The target is a copper-binding protein MbnP-like domain-containing protein from Flavobacterium album.

Target sequence: MYLSGLCFYDKGKKVYEAPNSYYLLDINDTASLNRQLEIPEGLTYDEIRFLFGIDDTTNNEGIGSGDLDPSKGMYWAWQTGYINMKLEGATKSGKEFQFHLGGFLKPYSSFHELRFKTATRDLLEINIDIEKFVNSFSFRDIPMIMSPGEKAVLLSQKAALMFSLL

Starting nanobody, numbered sequentially along the chain: QVKLQESGGGLVQPGESLTLSCAVSVRIFEDLVLGWYRQAPGKQREMVASIIGGVVIKYLDSVKGRFTVSRDNTKNTVKLQMNSLKPEDTAIYYCNAREFEGFDAINYWGQGTQVTVSS

Here is the predicted structure of the unmutated complex.
Amino acid sequence: MYLSGLCFYDKGKKVYEAPNSYYLLDINDTASLNRQLEIPEGLTYDEIRFLFGIDDTTNNEGIGSGDLDPSKGMYWAWQTGYINMKLEGATKSGKEFQFHLGGFLKPYSSFHELRFKTATRDLLEINIDIEKFVNSFSFRDIPMIMSPGEKAVLLSQKAALMFSLL
Amino acid sequence: QVKLQESGGGLVQPGESLTLSCAVSVRIFEDLVLGWYRQAPGKQREMVASIIGGVVIKYLDSVKGRFTVSRDNTKNTVKLQMNSLKPEDTAIYYCNAREFEGFDAINYWGQGTQVTVSS
């Protein structure tokens, strides 16, 4: 899944923007889950903001590098754009499912700005509760979600509930 | 069934503030998406602000920094604080609740409250 656009706010004003903040998080790659960021000494803030997903500006620039490299498997062919979240698995009955939640064009934009109030601190721990998301819906009549659309938008909105600041 | 009732609309001067409130007929649960939409004459309805759980998930770009959405679980309400109002903010403001049913959503709408900012 992608998180991007990490910014720090104090009293409603942006006080710092993390440079090149595109983070591809992979549960099978522990290093991807631990990111270090240098912030200005003495920076104070009361809120962090970031995107769940990749925004339309970045998508319109085309293929990126690093975490945005298409070889990471999070980019649709034919310039359809980045996949913000990929969840694949099987039910206990052995039914396979694939949720590729992406899209950046209205009305099927599946990226969302998240905002968390917090005091200034040296360690930001963002909890991403995948089990909560999976348990929030029935797997009977599971749709295949492999392109931008209404269901990708709906599931991406529900997926925002995975996120909390510890 | 979720029923929504807006209040707090009215006529104001540019630069003034209003607080819209929406009473929700059921307990506000975590995965209920709550928000405010508006519709100006001759325009399509547009999302203004949206919140799910304790997380604000979207603001319309033109209202960022001026409008704040919040929920009050004690009073079972969702509010929109509108500061620095401009004539282009004139619209009918609707409260919306979205309930997930499997892989589909059920939308509930209030009747709307008129906000008029004199030019």

All structures and binding outcomes here are computed predictions, not measurements.

## Mutant 1: K58H/G102Y/F103M

Binder Lys58 (CDR2) grazes the target around His112, and Gly102 (CDR3) grazes target Phe137. Binder Phe103 (CDR3) nestles among target Phe99, Phe137, Ile142, Pro143 and Leu155. What do these three mutations do?

Result: Predicted affinity is about the same, so the starting nanobody remains the working design. His58 hydrogen-bonds to target His112, Tyr102 lies against target Phe137, Arg140 and Asp141, and Met103 keeps most of the hydrophobic contacts. Gains and losses may cancel.

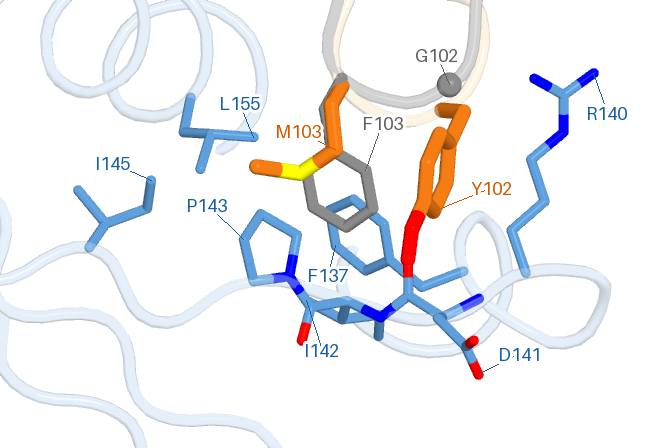
F103M and G102Y near target Phe137, Asp141 and Pro143, with old side chains gray, new ones orange and target residues blue. Here and below, any dashes link polar atoms that lie close in one sampled model; some don't hold up in repeat predictions, and the text doesn't count them.

## Mutant 2: F103L

Besides filling that hydrophobic pocket, binder Phe103 hydrogen-bonds through its backbone to target Lys151. How does leucine compare?

Result: The mutation is predicted to be tolerated, without gain, and is not kept. Leu103 loses the hydrogen bond but still touches target Phe137, Pro143 and Leu155, which apparently suffices here.

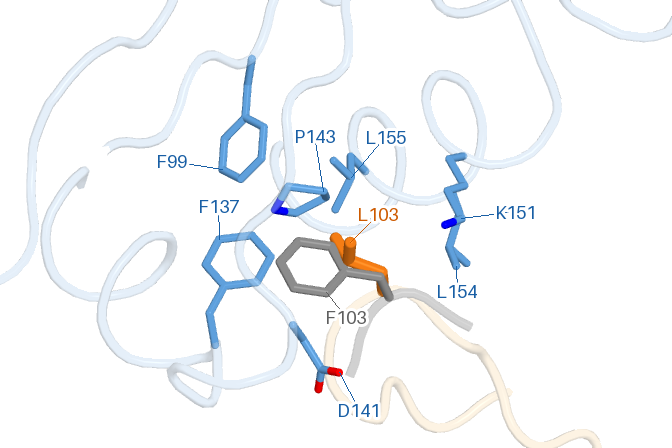
F103L among target Phe137, Pro143 and Leu155.

## Mutant 3: V55P/F100M

Binder Val55 (CDR2) rests on target strand residues Leu114 and Phe116, and Phe100 (CDR3) on helix residues Leu154 and Lys158. How do proline and methionine fare?

Result: Computed binding goes down, and the pair is dropped. Most contacts persist and Pro55 gains a backbone hydrogen bond with target Arg115, but binder Asp61 now lies near target Asp56. Repulsion may contribute, though neither mutation can be singled out.

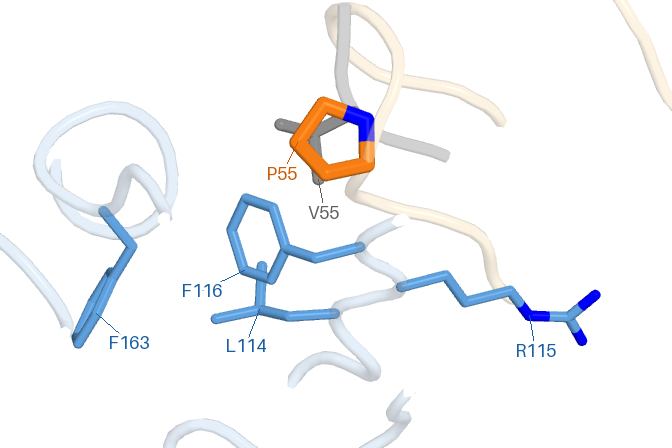
V55P beside target Leu114, Arg115 and Phe116.

## Mutant 4: D31E/R98Y

Binder Asp31 (CDR1) brushes target Lys158 and Leu161, while Arg98 (CDR3) hydrogen-bonds to target Gln157. What follows from a longer acid and an aromatic ring?

Result: The pair is computed to be unfavorable and is discarded. No reliable binding pose emerges, so loss of the arginine's hydrogen bond is only a possible cause.

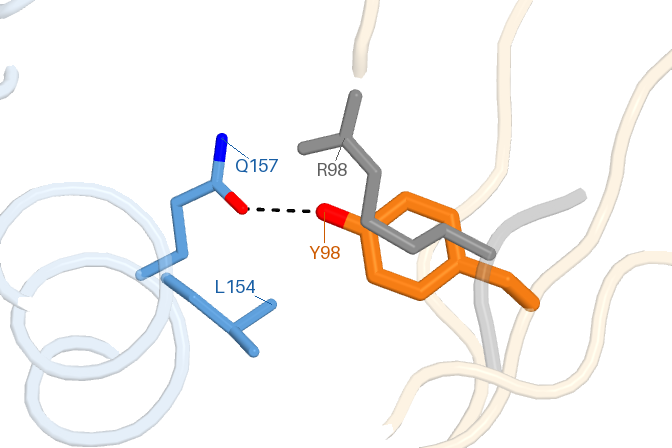
R98Y near target Leu154 and Gln157.

## Mutant 5: G102D

Binder Gly102 has no side chain and only skims target Phe137. What does an aspartate change?

Result: Predicted affinity is higher, and this becomes the working design. Asp102 hydrogen-bonds to target Ser138, including its backbone, and uses its own backbone to bond to target Lys158. A short polar side chain probably anchors CDR3 to this target loop. Elsewhere, binder Lys58 gains a hydrogen bond to the backbone of target Phe111.

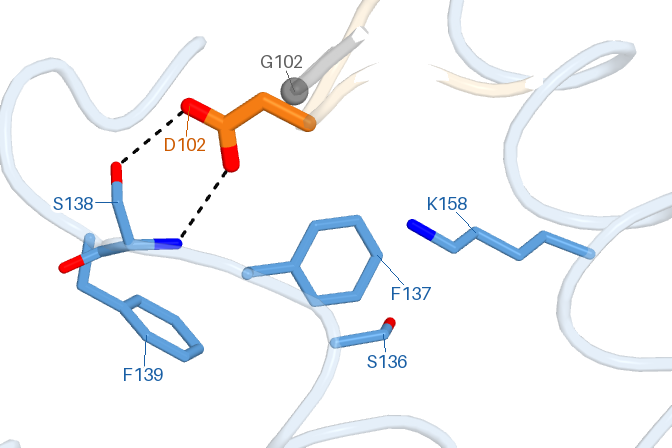
G102D near target Phe137, Ser138 and Lys158.

## Mutant 6: F100D

Binder Phe100 now covers Leu154, Gln157, Lys158 and Leu161 on the target helix. How does an aspartate do here?

Result: Computed binding goes down sharply, leaving no trustworthy pose, and Phe100 stays. Despite the nearby lysine, this surface probably needs nonpolar cover that a small charged group cannot supply.

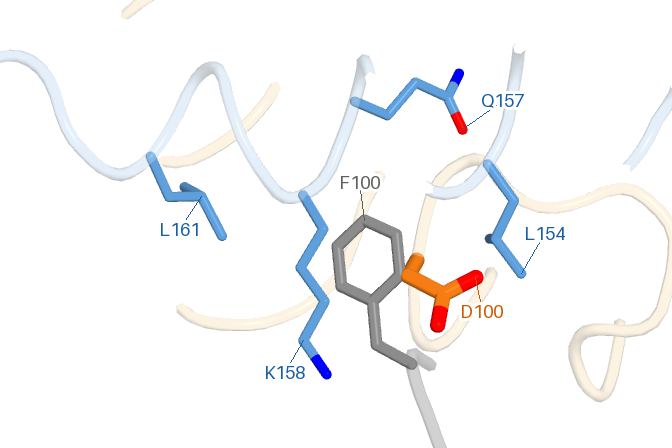
F100D overlaid on the working design's pose, by target Leu154, Lys158 and Leu161.

## Mutant 7: F103W/A105Y

Binder Phe103 occupies the pocket lined by target Phe99, Phe137 and Phe139, and Ala105 (CDR3) touches target Leu154. What happens when both grow?

Result: The mutant is predicted to be severely damaging and is set aside. Its placement is uncertain, but either large ring could crowd the interface.

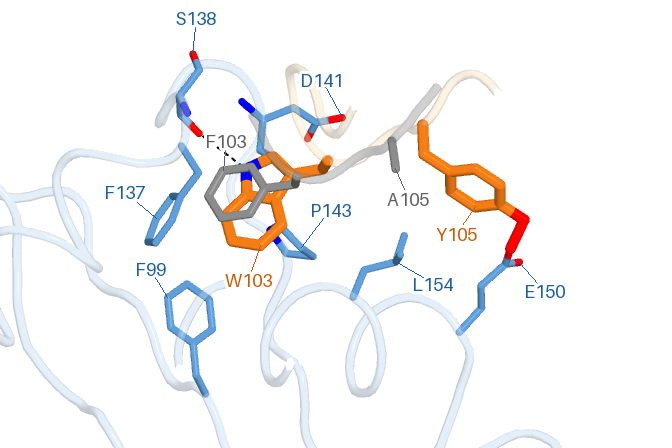
F103W and A105Y near target Phe137, Pro143 and Leu154.

## Mutant 8: D31A/V56Y/D104L

Binder Asp31 brushes target Leu161, Val56 (CDR2) sits against target His112, Leu114 and Ala160, and Asp104 (CDR3) forms a salt bridge with target Lys151. What is the effect of making these substitutions together?

Result: Predicted affinity is far lower, with no dependable pose, and none is kept. Removing the salt bridge and crowding position 56 are both plausible causes.

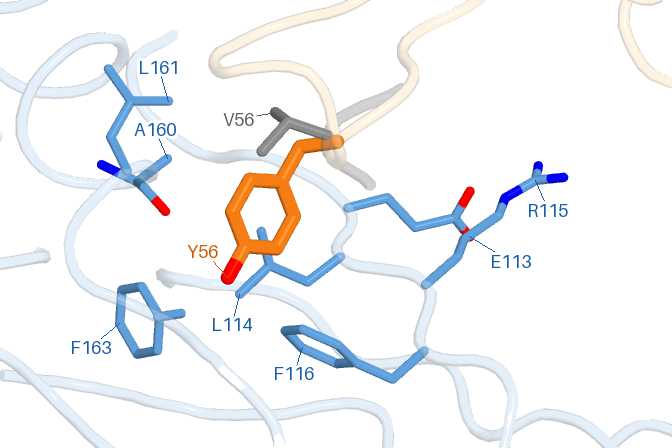
V56Y overlaid on the working design's pose, by target Leu114 and Ala160.

## Mutant 9: I52Q

Binder Ile52 (CDR2) leans on target Gln157 and Leu161. How does a polar side chain of similar size compare?

Result: Glutamine is computed to be highly unfavorable, so Ile52 stays. The model cannot settle on a pose. An amide probably makes a poor partner for the target's leucine.

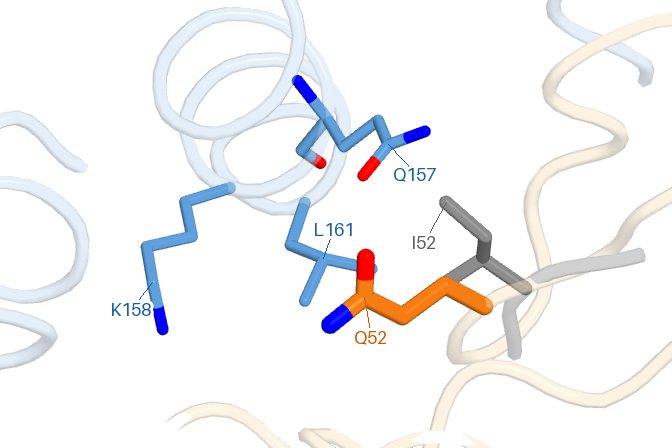
I52Q near target Gln157 and Leu161.

## Mutant 10: V55Y/D104I

Binder Val55 touches target Phe116 and shares a backbone hydrogen bond with target Arg115, while Asp104 pairs with target Lys151. What do tyrosine and isoleucine bring?

Result: Computed binding falls steeply, no convincing pose remains, and the pair is dropped. As in mutant 8, the salt bridge partner is removed, which suggests it matters, though Tyr55 could also be responsible.

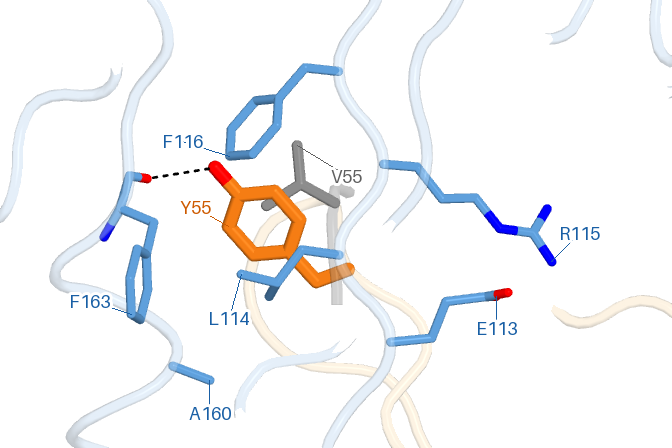
V55Y near target Arg115, Phe116 and Phe163.

## Mutant 11: E30I/F103L

Binder Glu30 (CDR1), initially salt-bridged to target Lys132, now just grazes target Leu161. Binder Phe103 fills its pocket. How do two aliphatic replacements perform?

Result: Predicted affinity is lower, and the working design stands. Ile30 finds no stable partner, and Leu103 loses all three target phenylalanines. F103L alone was neutral earlier, but that design lacked Asp102, so the blame cannot go to E30I alone.

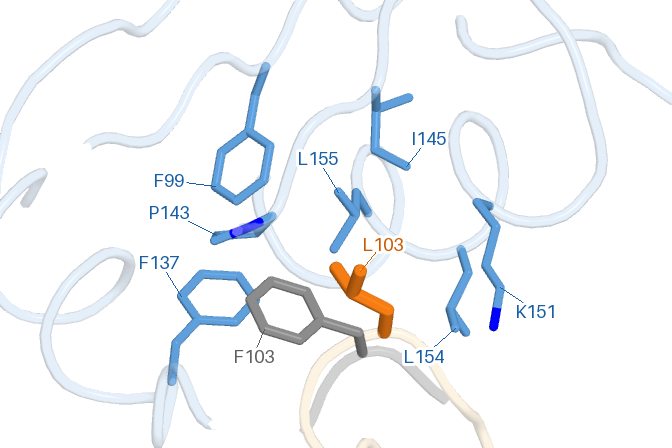
F103L near target Pro143, Lys151 and Leu155.

## Mutant 12: R98W/F100W/F103K

Binder Arg98 bonds to target Gln157, Phe100 covers the helix around it, and Phe103 sits in the pocket. What do two tryptophans and a lysine do?

Result: This combination is predicted to be very damaging and is discarded. With no reliable pose, the cause is open: a charge in the hydrophobic pocket, added bulk or the lost hydrogen bond.

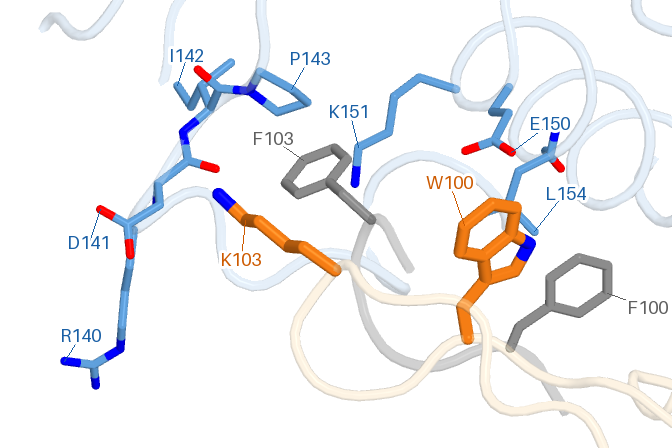
F103K and F100W overlaid on the working design's pose, by target Pro143, Lys151 and Leu154.

## Mutant 13: V56L/R98N/D104E

Binder Val56 contacts target His112, Leu114 and Ala160, while Arg98 and Asp104 engage target Gln157 and Lys151. What comes of changing side-chain lengths while broadly preserving polarity?

Result: Computed binding goes down, and the mutations are not kept. Leu56 adds contact with target Gln157, but Asn98 loses the hydrogen bond and Glu104 holds no steady contact. Geometry seems to matter as well as charge.

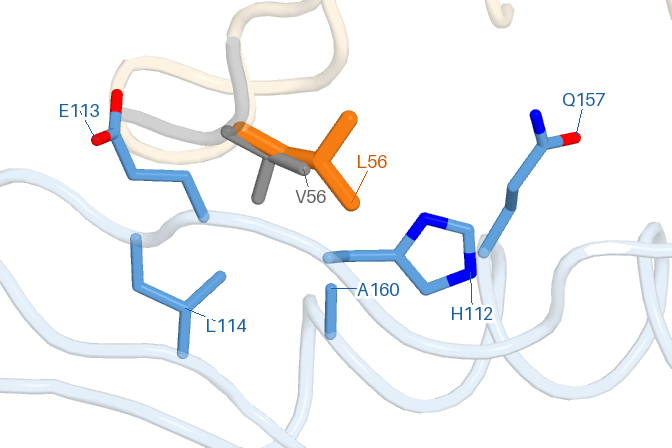
V56L among target His112, Leu114, Gln157 and Ala160.

## Mutant 14: V33A

Binder Val33 (CDR1) makes only glancing contact with target Gln157. What happens when it is trimmed?

Result: Alanine is computed to be unfavorable, so valine stays. Binder Val56, Lys58 and Phe103 each lose a contact, although Asp31 gains a salt bridge to target Lys132. Val33 may help position the neighboring loops.

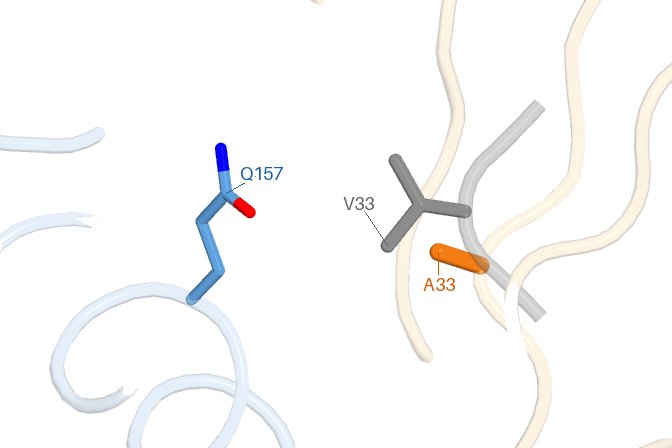
V33A near target Gln157.

## Mutant 15: F100M

Binder Phe100 spans target Leu154, Gln157, Lys158 and Leu161. How does methionine fare on its own?

Result: Predicted affinity is lower, and the mutation is dropped. Met100 keeps only target Leu154 and Lys158. The slender, flexible chain probably covers the helix less well, which may also help explain mutant 3.

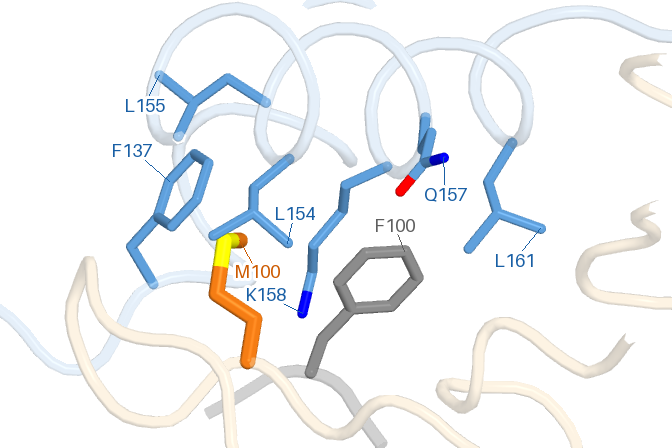
F100M beside target Leu154, Gln157, Lys158 and Leu161.

## Mutant 16: K58N/F103Y

Binder Lys58 hydrogen-bonds to the backbone of target Ser109 and Phe111, and Phe103 sits among the pocket's hydrophobic side chains. What do asparagine and tyrosine change?

Result: The pair is predicted to be advantageous and enters the working design. Tyr103 keeps much of the packing and adds a hydrogen bond to the backbone of target Phe139. Asn58 makes only faint contact, and binder Asp31 pairs with target Lys132. The tyrosine hydroxyl is a plausible source of the gain, but it is not tested alone.

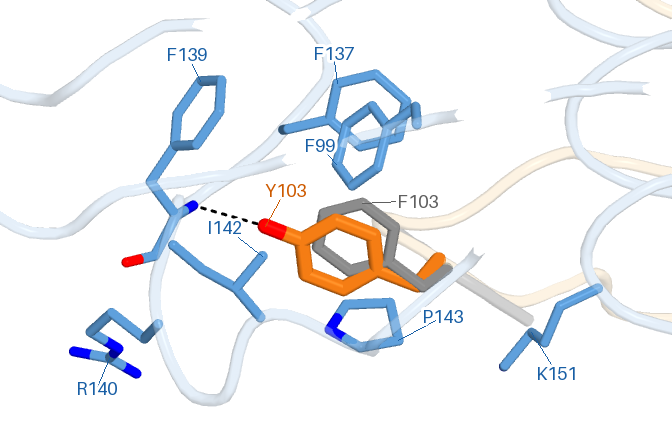
F103Y among target Phe99, Phe137, Phe139 and Pro143.

## Mutant 17: I57V/R98D

Binder Ile57 (CDR2) lies against target Arg115, and Arg98 bonds to target Gln157. What follows from shortening one and reversing the other's charge?

Result: Computed binding drops heavily, without a credible pose, and both mutations are discarded. Every mutant replacing Arg98 has fared worse, suggesting that its long hydrogen-bond donor matters, though each carries other changes.

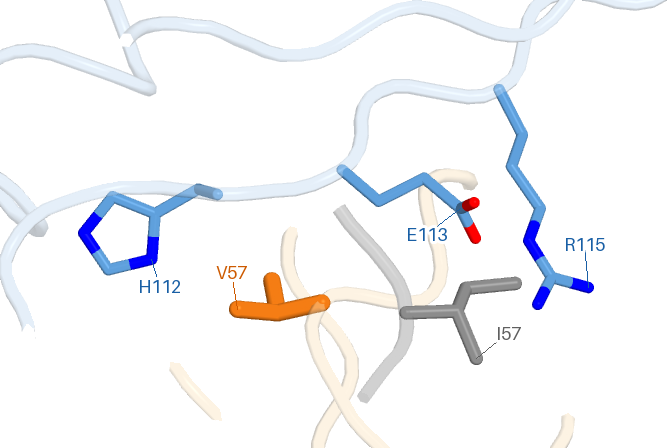
I57V overlaid on the working design's pose, by target Glu113 and Arg115.

## Mutant 18: I52L/V55H/F100L

Binder Ile52 touches target Gln157 and Leu161, Val55 meets target Arg115 and Phe116, and Phe100 covers the target helix. How do two leucines and a histidine compare?

Result: Predicted affinity is higher, and all three are carried forward. His55 retains valine's contacts, reaches target Leu161 and hydrogen-bonds to the backbone of target Ala160 and Phe163. Leu52 preserves its predecessor's contacts, and Leu100, unlike methionine, still reaches target Gln157. Binder Glu30 takes over the salt bridge to target Lys132 from Asp31. The histidine's new bonds may drive the gain, but no mutation is isolated.

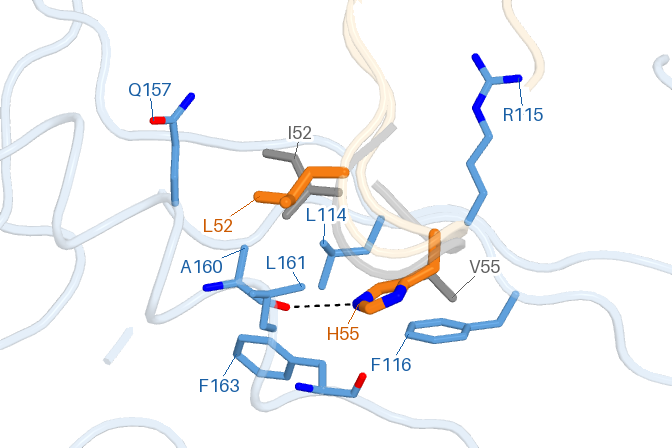
V55H and I52L near target Phe116, Ala160, Leu161 and Phe163.

## What the predictions favor

The best design is mutant 18, carrying I52L/V55H/K58N/F100L/G102D/F103Y. Its predicted binding is far better than the starting nanobody's, and its interface is modelled with confidence.

Final sequence: QVKLQESGGGLVQPGESLTLSCAVSVRIFEDLVLGWYRQAPGKQREMVASILGGHVINYLDSVKGRFTVSRDNTKNTVKLQMNSLKPEDTAIYYCNARELEDYDAINYWGQGTQVTVSS

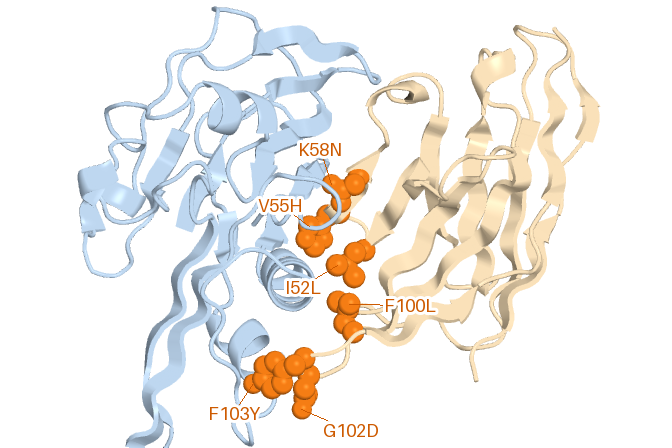
The final complex, with the target pale blue, the binder pale orange and side chains that differ from the start as orange spheres.

The predictions favor hydrophobic contacts bordered by hydrogen bonds, often to the target's backbone. Binder position 103 suits a single aromatic ring, with tyrosine in the best design, against target Phe137, Ile142, Pro143 and Leu155. Beside it, aspartate at 102 ties CDR3 to target Ser138. The target helix from Leu154 to Leu161 takes nonpolar cover: isoleucine or leucine at binder position 52, and phenylalanine or leucine at 100.

Along the target strand from His112 to Phe116, the favored binder keeps Val56 and Ile57, with His55 bonding to nearby backbone. It also retains Arg98 for target Gln157, Asp104 for target Lys151, Glu30 for target Lys132, and Val33 as likely support.

On the binder, the predictions argue against glutamine at 52, aspartate or methionine at 100, and alanine at 33. Less certainly, because the evidence comes from combined mutations, they disfavor replacing Arg98 or Asp104, putting tryptophan or lysine at 103, and adding large rings at 56 or 105.